# Nanobody variants against a DUF1318 domain-containing protein

Target, a DUF1318 domain-containing protein from Enterobacterales: MKKRVLWLMAIGGLFSSMAMALTLDEAKTQGRLGETLSGYVAPVKQDAQTLELVSRINNGRSEQYQQVAQANHITIDQVARMAGQKLVARAQPGEYVRGINGQWLKK

Starting nanobody, numbered sequentially along its chain: EVQLVESGGGLVQPGRSLTLSCAASGFTSSIDYSGWYRQAPGKQRELVAAIFDGSTDFVDSVKGRFTISRDNAKNSIYLQMNSLRPEDTALYYCAAAEDDFLRLYWGQGTQVTVSS

Structure prediction before any mutation:
Amino acid sequence: MKKRVLWLMAIGGLFSSMAMALTLDEAKTQGRLGETLSGYVAPVKQDAQTLELVSRINNGRSEQYQQVAQANHITIDQVARMAGQKLVARAQPGEYVRGINGQWLKK
Amino acid sequence: EVQLVESGGGLVQPGRSLTLSCAASGFTSSIDYSGWYRQAPGKQRELVAAIFDGSTDFVDSVKGRFTISRDNAKNSIYLQMNSLRPEDTALYYCAAAEDDFLRLYWGQGTQVTVSS
Repeated sequence: MKKRVLWLMAIGGLFSSMAMALTLDEAKTQGRLGETLSGYVAPVKQDAQTLELVSRINNGRSEQYQQVAQANHITIDQVARMAGQKLVARAQPGEYVRGINGQWLKK
Repeated sequence: EVQLVESGGGLVQPGRSLTLSCAASGFTSSIDYSGWYRQAPGKQRELVAAIFDGSTDFVDSVKGRFTISRDNAKNSIYLQMNSLRPEDTALYYCAAAEDDFLRLYWGQGTQVTVSS
């Protein structure tokens, strides 16, 4: 009993240690989310994994944009808008982008 | 040493035009983002117009009146301001970034005053 339980936990732990989190680049390639002119990613797919990633990426970006805004005496929205222009322009063929009209375009 | 030098500001009457110029020098890599911001007394700087790899962006209040262009051979950015209004009165700053938007460089500014 106890040896079998430890073996099952070791297998479960091994699977967990081999699991890889969905990256931003993977999610873009899979069409799960896309860049927007606002400077933040938005979900194309509404599954829990995609929504969690969108939240995490955007929280990190917001912190970065706030630091840049303070350093340059401009607003966080202006920094995000500047970043969005670059990120949308750099999107690869097959990735989704969204402009100010709220409509997705596949590059 | 990175330098951005603005020119072309001045006092003009409402409805007239001005062209602002920004000469960039001292950058060690290519400029990929450049634009114009403005600041009125007591306010934060605000975006006026920007250009990145041919794509342009404008604040709503200047759309249809202002245009932006870039001469890569001269490392210069131009803002054409038409149909000027008193609300356009501000200190106008040139801004540029190399391949990292987190590092912005600024000029010292050129004053534009629109008044009767």

None of these binders was made or assayed, so all structures and binding effects are computed predictions.

## CDR3 and CDR2

The first step, Leu104Thr in CDR3, gave a far poorer predicted binder than the starting design, which remained the template. The leucine had rested against the target's Asn72 and Met82, whereas the threonine variant could not be placed reliably on the target. A shorter, more polar side chain probably could not cover the same surface.

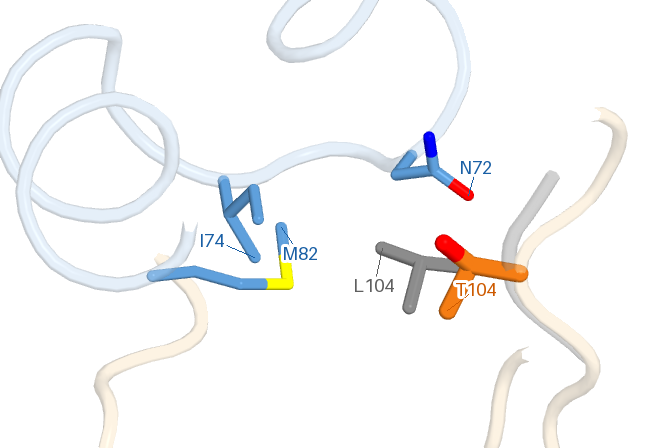
Leu104Thr laid onto the template's pose, with the old side chain in gray, the new one in orange, and target Asn72, Ile74 and Met82 in blue. Throughout, dashed lines are the polar contacts of just the one model drawn; some don't hold up in repeat predictions, and the text doesn't count them.

With Phe52Leu in CDR2, predicted affinity increased, and this variant became the template. Leucine kept the ring's contacts with target Gln85 and Lys86 but gave up Ala89. Target Arg90 meanwhile gained packing from binder Asp32 and a salt bridge with binder Asp53, so the smaller side chain may have let neighboring residues settle closer.

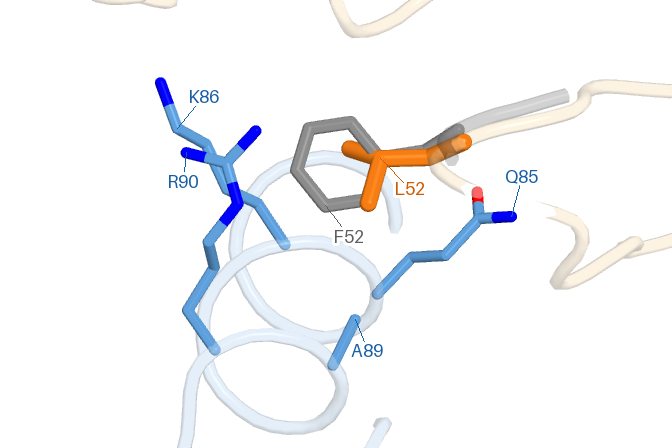
Phe52Leu beside target Gln85, Lys86, Ala89 and Arg90.

Ile51Glu, one position earlier in CDR2, scored below the template. Both residues only grazed target Gln85, so the contacts did not explain the drop. The charge may have been unfavorable within the nanobody itself, where this position usually faces the core.

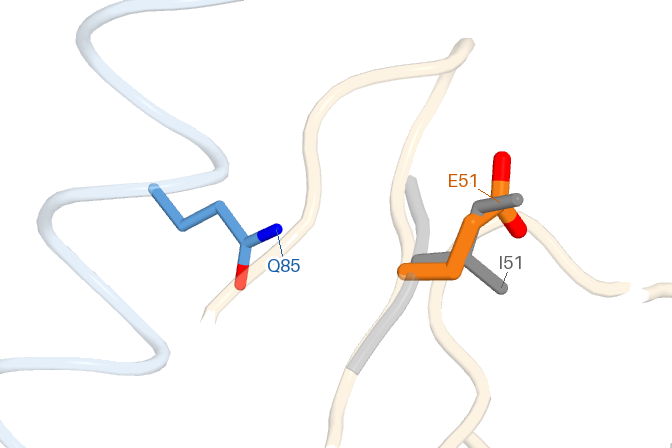
Ile51Glu with target Gln85.

## CDR1 and CDR3

Predicted affinity was much lower with Asp32Tyr in CDR1. The aspartate had formed salt bridges with target Lys86 and Arg90 and also packed against the latter. No dependable binding arrangement emerged for tyrosine, which is bulky and lacks the negative charge that presumably suited this basic patch.

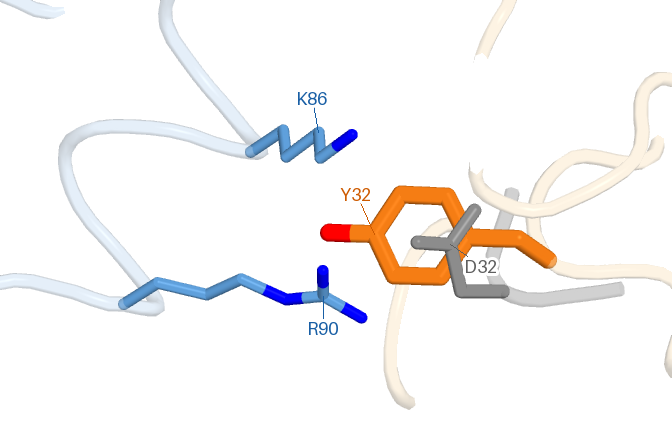
Asp32Tyr near target Lys86 and Arg90.

Leu104Tyr in CDR3 was far inferior to the template by the score. Leucine's fit against target Asn72 and Met82 gave way to an uncertain model of the complex. Since both a smaller and a larger hydroxyl-bearing residue fared badly, the site appeared to prefer an aliphatic side chain of about leucine's size.

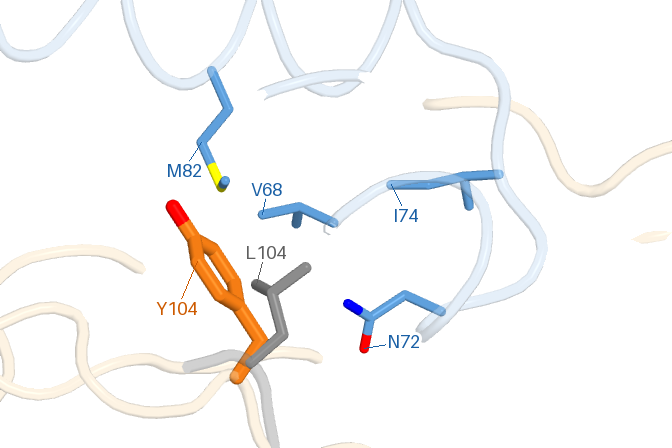
Leu104Tyr laid onto the template's pose, with target Val68, Asn72, Ile74 and Met82.

Phe101Val, also in CDR3, produced a better predicted binder and joined Phe52Leu in the template. Phenylalanine had lain against target Met82, Ala83 and Lys86, while valine made a backbone hydrogen bond to Lys86. Binder Leu102 now reached target Met82, suggesting that removing the ring let the loop reseat on the helix. Elsewhere, binder Asp32 shifted its packing from target Arg90 to Lys86, binder Leu47 moved from target Arg81 to Gln78, and binder Asp53 lost its salt bridge to Arg90.

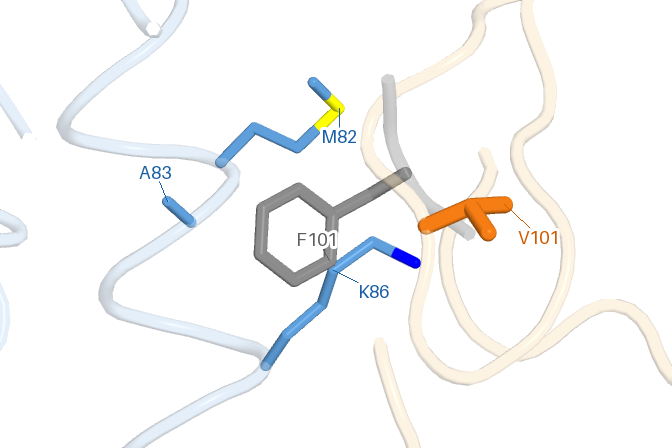
Phe101Val beside target Met82, Ala83 and Lys86.

At the next CDR3 position, Leu102Val sharply decreased predicted affinity. Leucine had spanned two helical stretches of the target, touching Tyr65 and Val68 on one and Met82, Ala83 and Lys86 on the other. Valine only brushed target Val68 and Asn72, and binder Glu98 lost its backbone hydrogen bond to Lys86. Valine was probably too short for this site, and gains elsewhere, including a salt bridge from binder Asp53 to target Arg90, did not compensate.

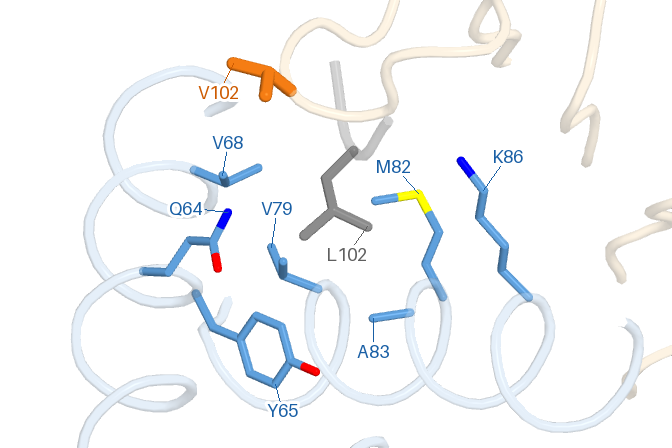
Leu102Val with target residues including Tyr65, Val68, Met82, Ala83 and Lys86.

## CDR2 near target Arg81

Asp57His scored far below the template. The aspartate's salt bridge with target Arg81 was replaced by histidine packing against target Gln85. Binder Ser55 lost its backbone hydrogen bond to that glutamine, and binder Asp32 and Leu47 also lost packing contacts. A mostly neutral ring seemed a poor substitute for a carboxylate facing arginine.

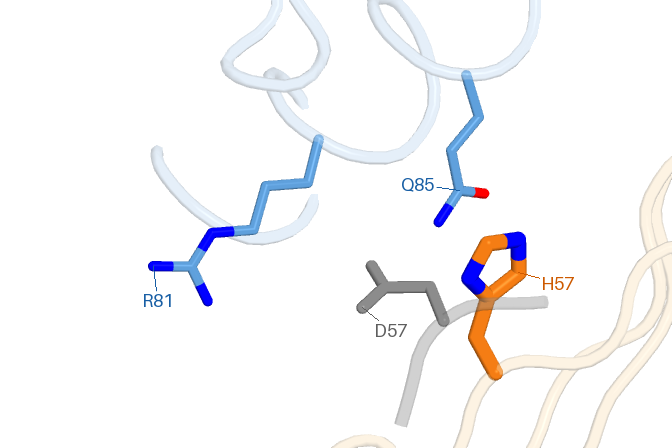
Asp57His with target Arg81 and Gln85.

Phe58Tyr left predicted affinity essentially unchanged and was not carried forward. Phenylalanine had scarcely reached target Arg81, whereas tyrosine made a backbone hydrogen bond to it, and binder Leu47 packed against it too. These extra contacts brought no evident benefit.

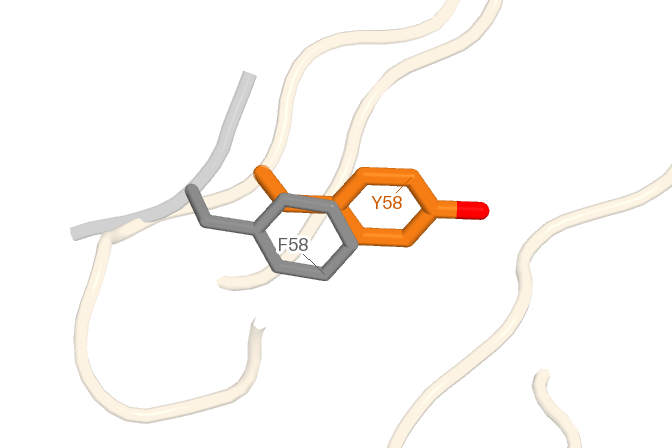
Phe58Tyr, with no target residue close enough to be drawn.

## CDR3 and CDR2 along the target helices

Leu102Phe in CDR3 made a poorer predicted binder. The ring kept all of leucine's target partners and added Val79. However, binder Val101 lost its backbone hydrogen bond to target Lys86, and binder Asp32 and Leu47 stopped packing on target Lys86 and Gln78, respectively. Accommodating the larger side chain may have disturbed the surrounding fit.

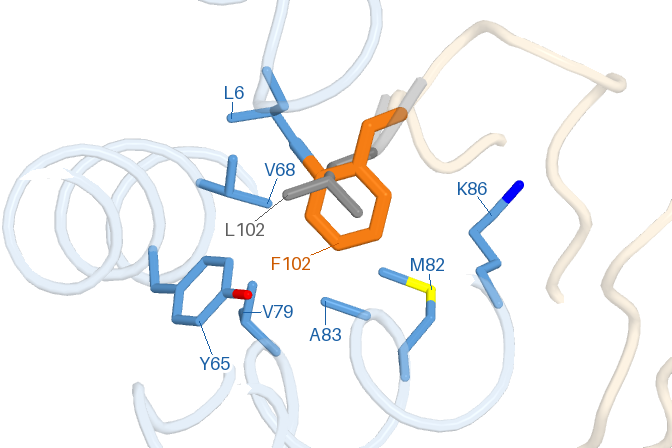
Leu102Phe with target residues including Tyr65, Val68, Val79, Met82 and Lys86.

Predicted affinity decreased steeply with Asp57Leu in CDR2. Leucine could not reproduce the salt bridge to target Arg81, and the variant had no well-defined position on the target. As with histidine, the missing negative charge was a likely cause.

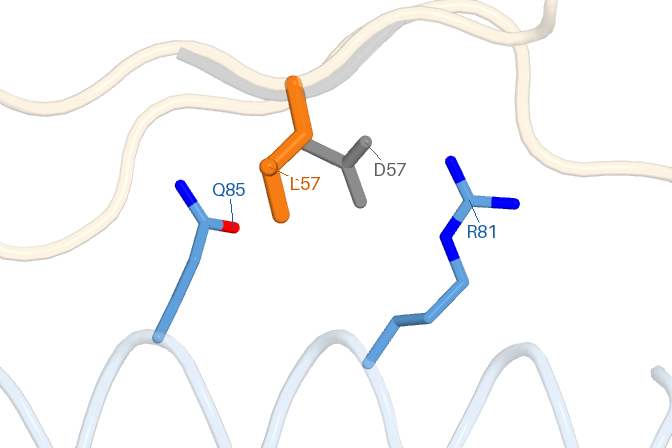
Asp57Leu laid onto the template's pose, with target Arg81 and Gln85.

Asp100Arg in CDR3 was superior by the score and entered the template alongside Phe52Leu+Phe101Val. Aspartate had formed a salt bridge with target Arg90. Arginine packed against that residue instead, bringing two positive charges close, and binder Ser55 gained a further hydrogen bond to target Gln85. Charge alone would have suggested the opposite outcome. Arginines can stack despite their repulsion, which may have helped, but the contacts explained the gain only partly.

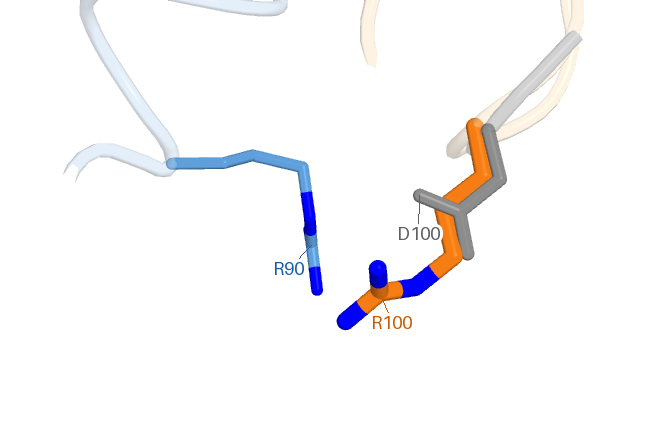
Asp100Arg next to target Arg90.

Leu52Val in CDR2 scored about level with the template, which kept its leucine. Both side chains lay against target Gln85 and Lys86. Binder Tyr33 picked up a contact with Lys86, while binder Ser55 lost its extra hydrogen bond to Gln85. Either aliphatic residue seemed adequate here.

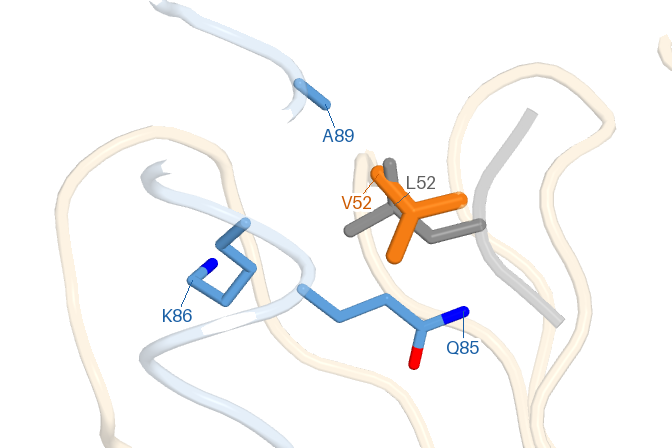
Leu52Val beside target Gln85, Lys86 and Ala89.

The Leu102Arg change in CDR3 led to far lower predicted affinity. Leucine had nestled among target Tyr65, Val68, Met82, Ala83 and Lys86, but arginine yielded no convincing complex. This largely nonpolar site probably could not accommodate a long, charged side chain.

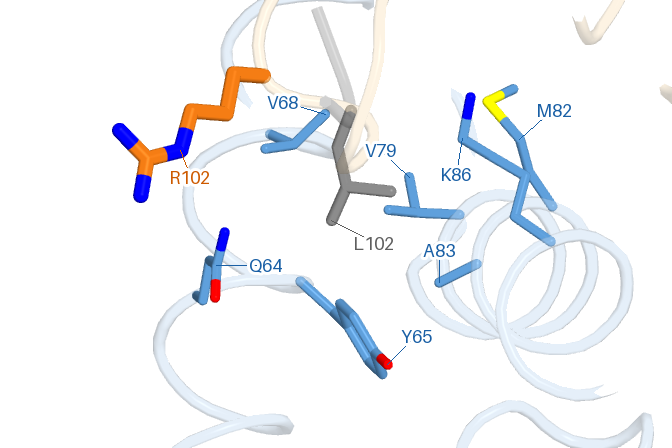
Leu102Arg with target residues including Tyr65, Val68, Val79, Met82 and Lys86.

Asp57Glu in CDR2 was inferior by the score. Glutamate preserved the salt bridge with target Arg81, but binder Ser55 lost both hydrogen bonds to target Gln85, and binder Leu102 lost its packing on target Val68. New salt bridges from binder Asp32 and Asp53 to target Arg90 did not make up the difference. Retaining the charge may explain why the penalty was milder than with histidine or leucine, while the extra methylene may have displaced the loop.

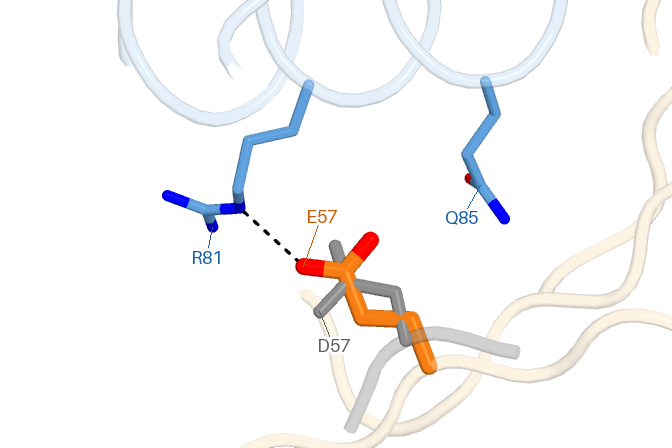
Asp57Glu with target Arg81 and Gln85.

## The CDR3 base and CDR1 near target Lys86

Ala97Pro, at the base of CDR3, gave a much poorer predicted binder. Alanine had made only glancing contact with target Met82 and Lys86, yet the proline variant could not be positioned with any certainty. Those slight contacts did not account for the loss. Proline restricts the backbone and removes an amide hydrogen, so it may have distorted the loop.

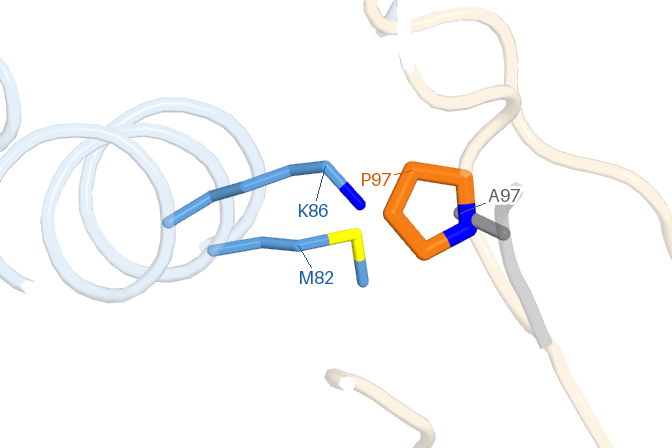
Ala97Pro near target Met82 and Lys86.

In CDR1, Asp32Ile scored far below the template. Aspartate had both packed against target Lys86 and formed a salt bridge with it, while isoleucine left the binding mode unresolved. Together with the tyrosine result, this suggested that hydrophobic bulk could not replace the small acidic side chain.

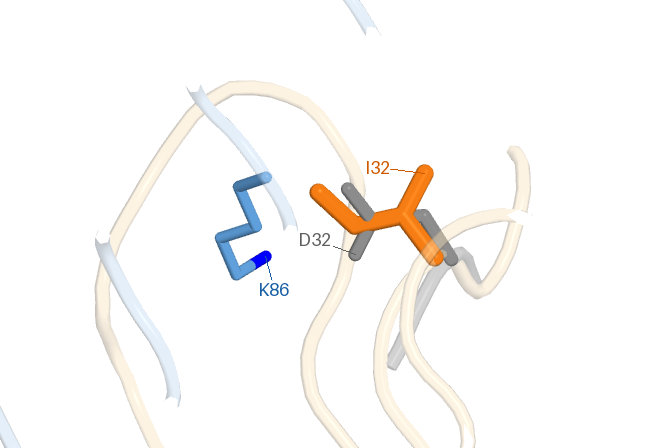
Asp32Ile laid onto the template's pose, with target Lys86.

With Ala97Asn in CDR3, predicted affinity was lower. Asparagine turned alanine's marginal contacts into packing on target Met82 and a hydrogen bond to target Lys86, although binder Ser55 lost one hydrogen bond to target Gln85. Fitting a larger polar group beneath the loop may have cost more than the new contacts returned.

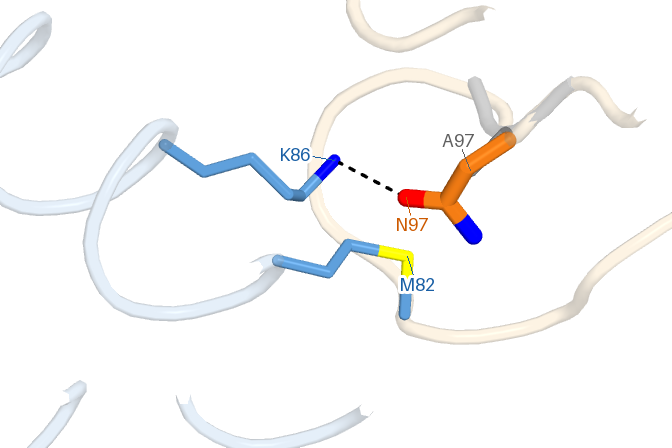
Ala97Asn near target Met82 and Lys86.

## The whole interface

The best design in the series was Phe52Leu+Asp100Arg+Phe101Val, a far better predicted binder than the start, with a confidently modelled interface.

Its sequence: EVQLVESGGGLVQPGRSLTLSCAASGFTSSIDYSGWYRQAPGKQRELVAAILDGSTDFVDSVKGRFTISRDNAKNSIYLQMNSLRPEDTALYYCAAAEDRVLRLYWGQGTQVTVSS

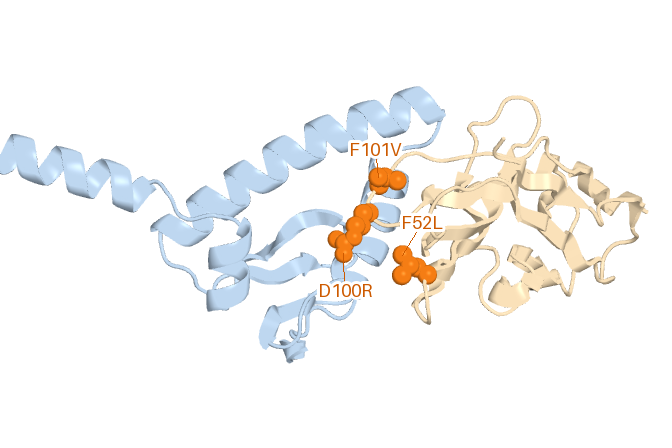
The final complex, with the target in pale blue, the binder in pale orange and the side chains of Phe52Leu+Asp100Arg+Phe101Val as orange spheres.

The predictions favored a binder that set two CDR3 leucines against the target's helices: Leu102 in the site lined by Tyr65, Val68, Met82, Ala83 and Lys86, and Leu104 against Asn72 and Met82. They also favored two aspartates opposite basic residues, binder Asp32 at target Lys86 and binder Asp57 at target Arg81, where even glutamate fell short. The framework residues Tyr37, Arg45 and Trp106 covered target Ile74, though their importance was not tested.

Aliphatic residues were preferred to phenylalanine at binder positions 52 (leucine or valine) and 101 (valine), and arginine was preferred to aspartate at 100. The predictions argued against shortening or enlarging either CDR3 leucine, putting a charge at 102, removing the charge at 32 or 57, placing glutamate at 51, and replacing Ala97 with proline or asparagine. Added contacts alone were an unreliable guide to predicted affinity.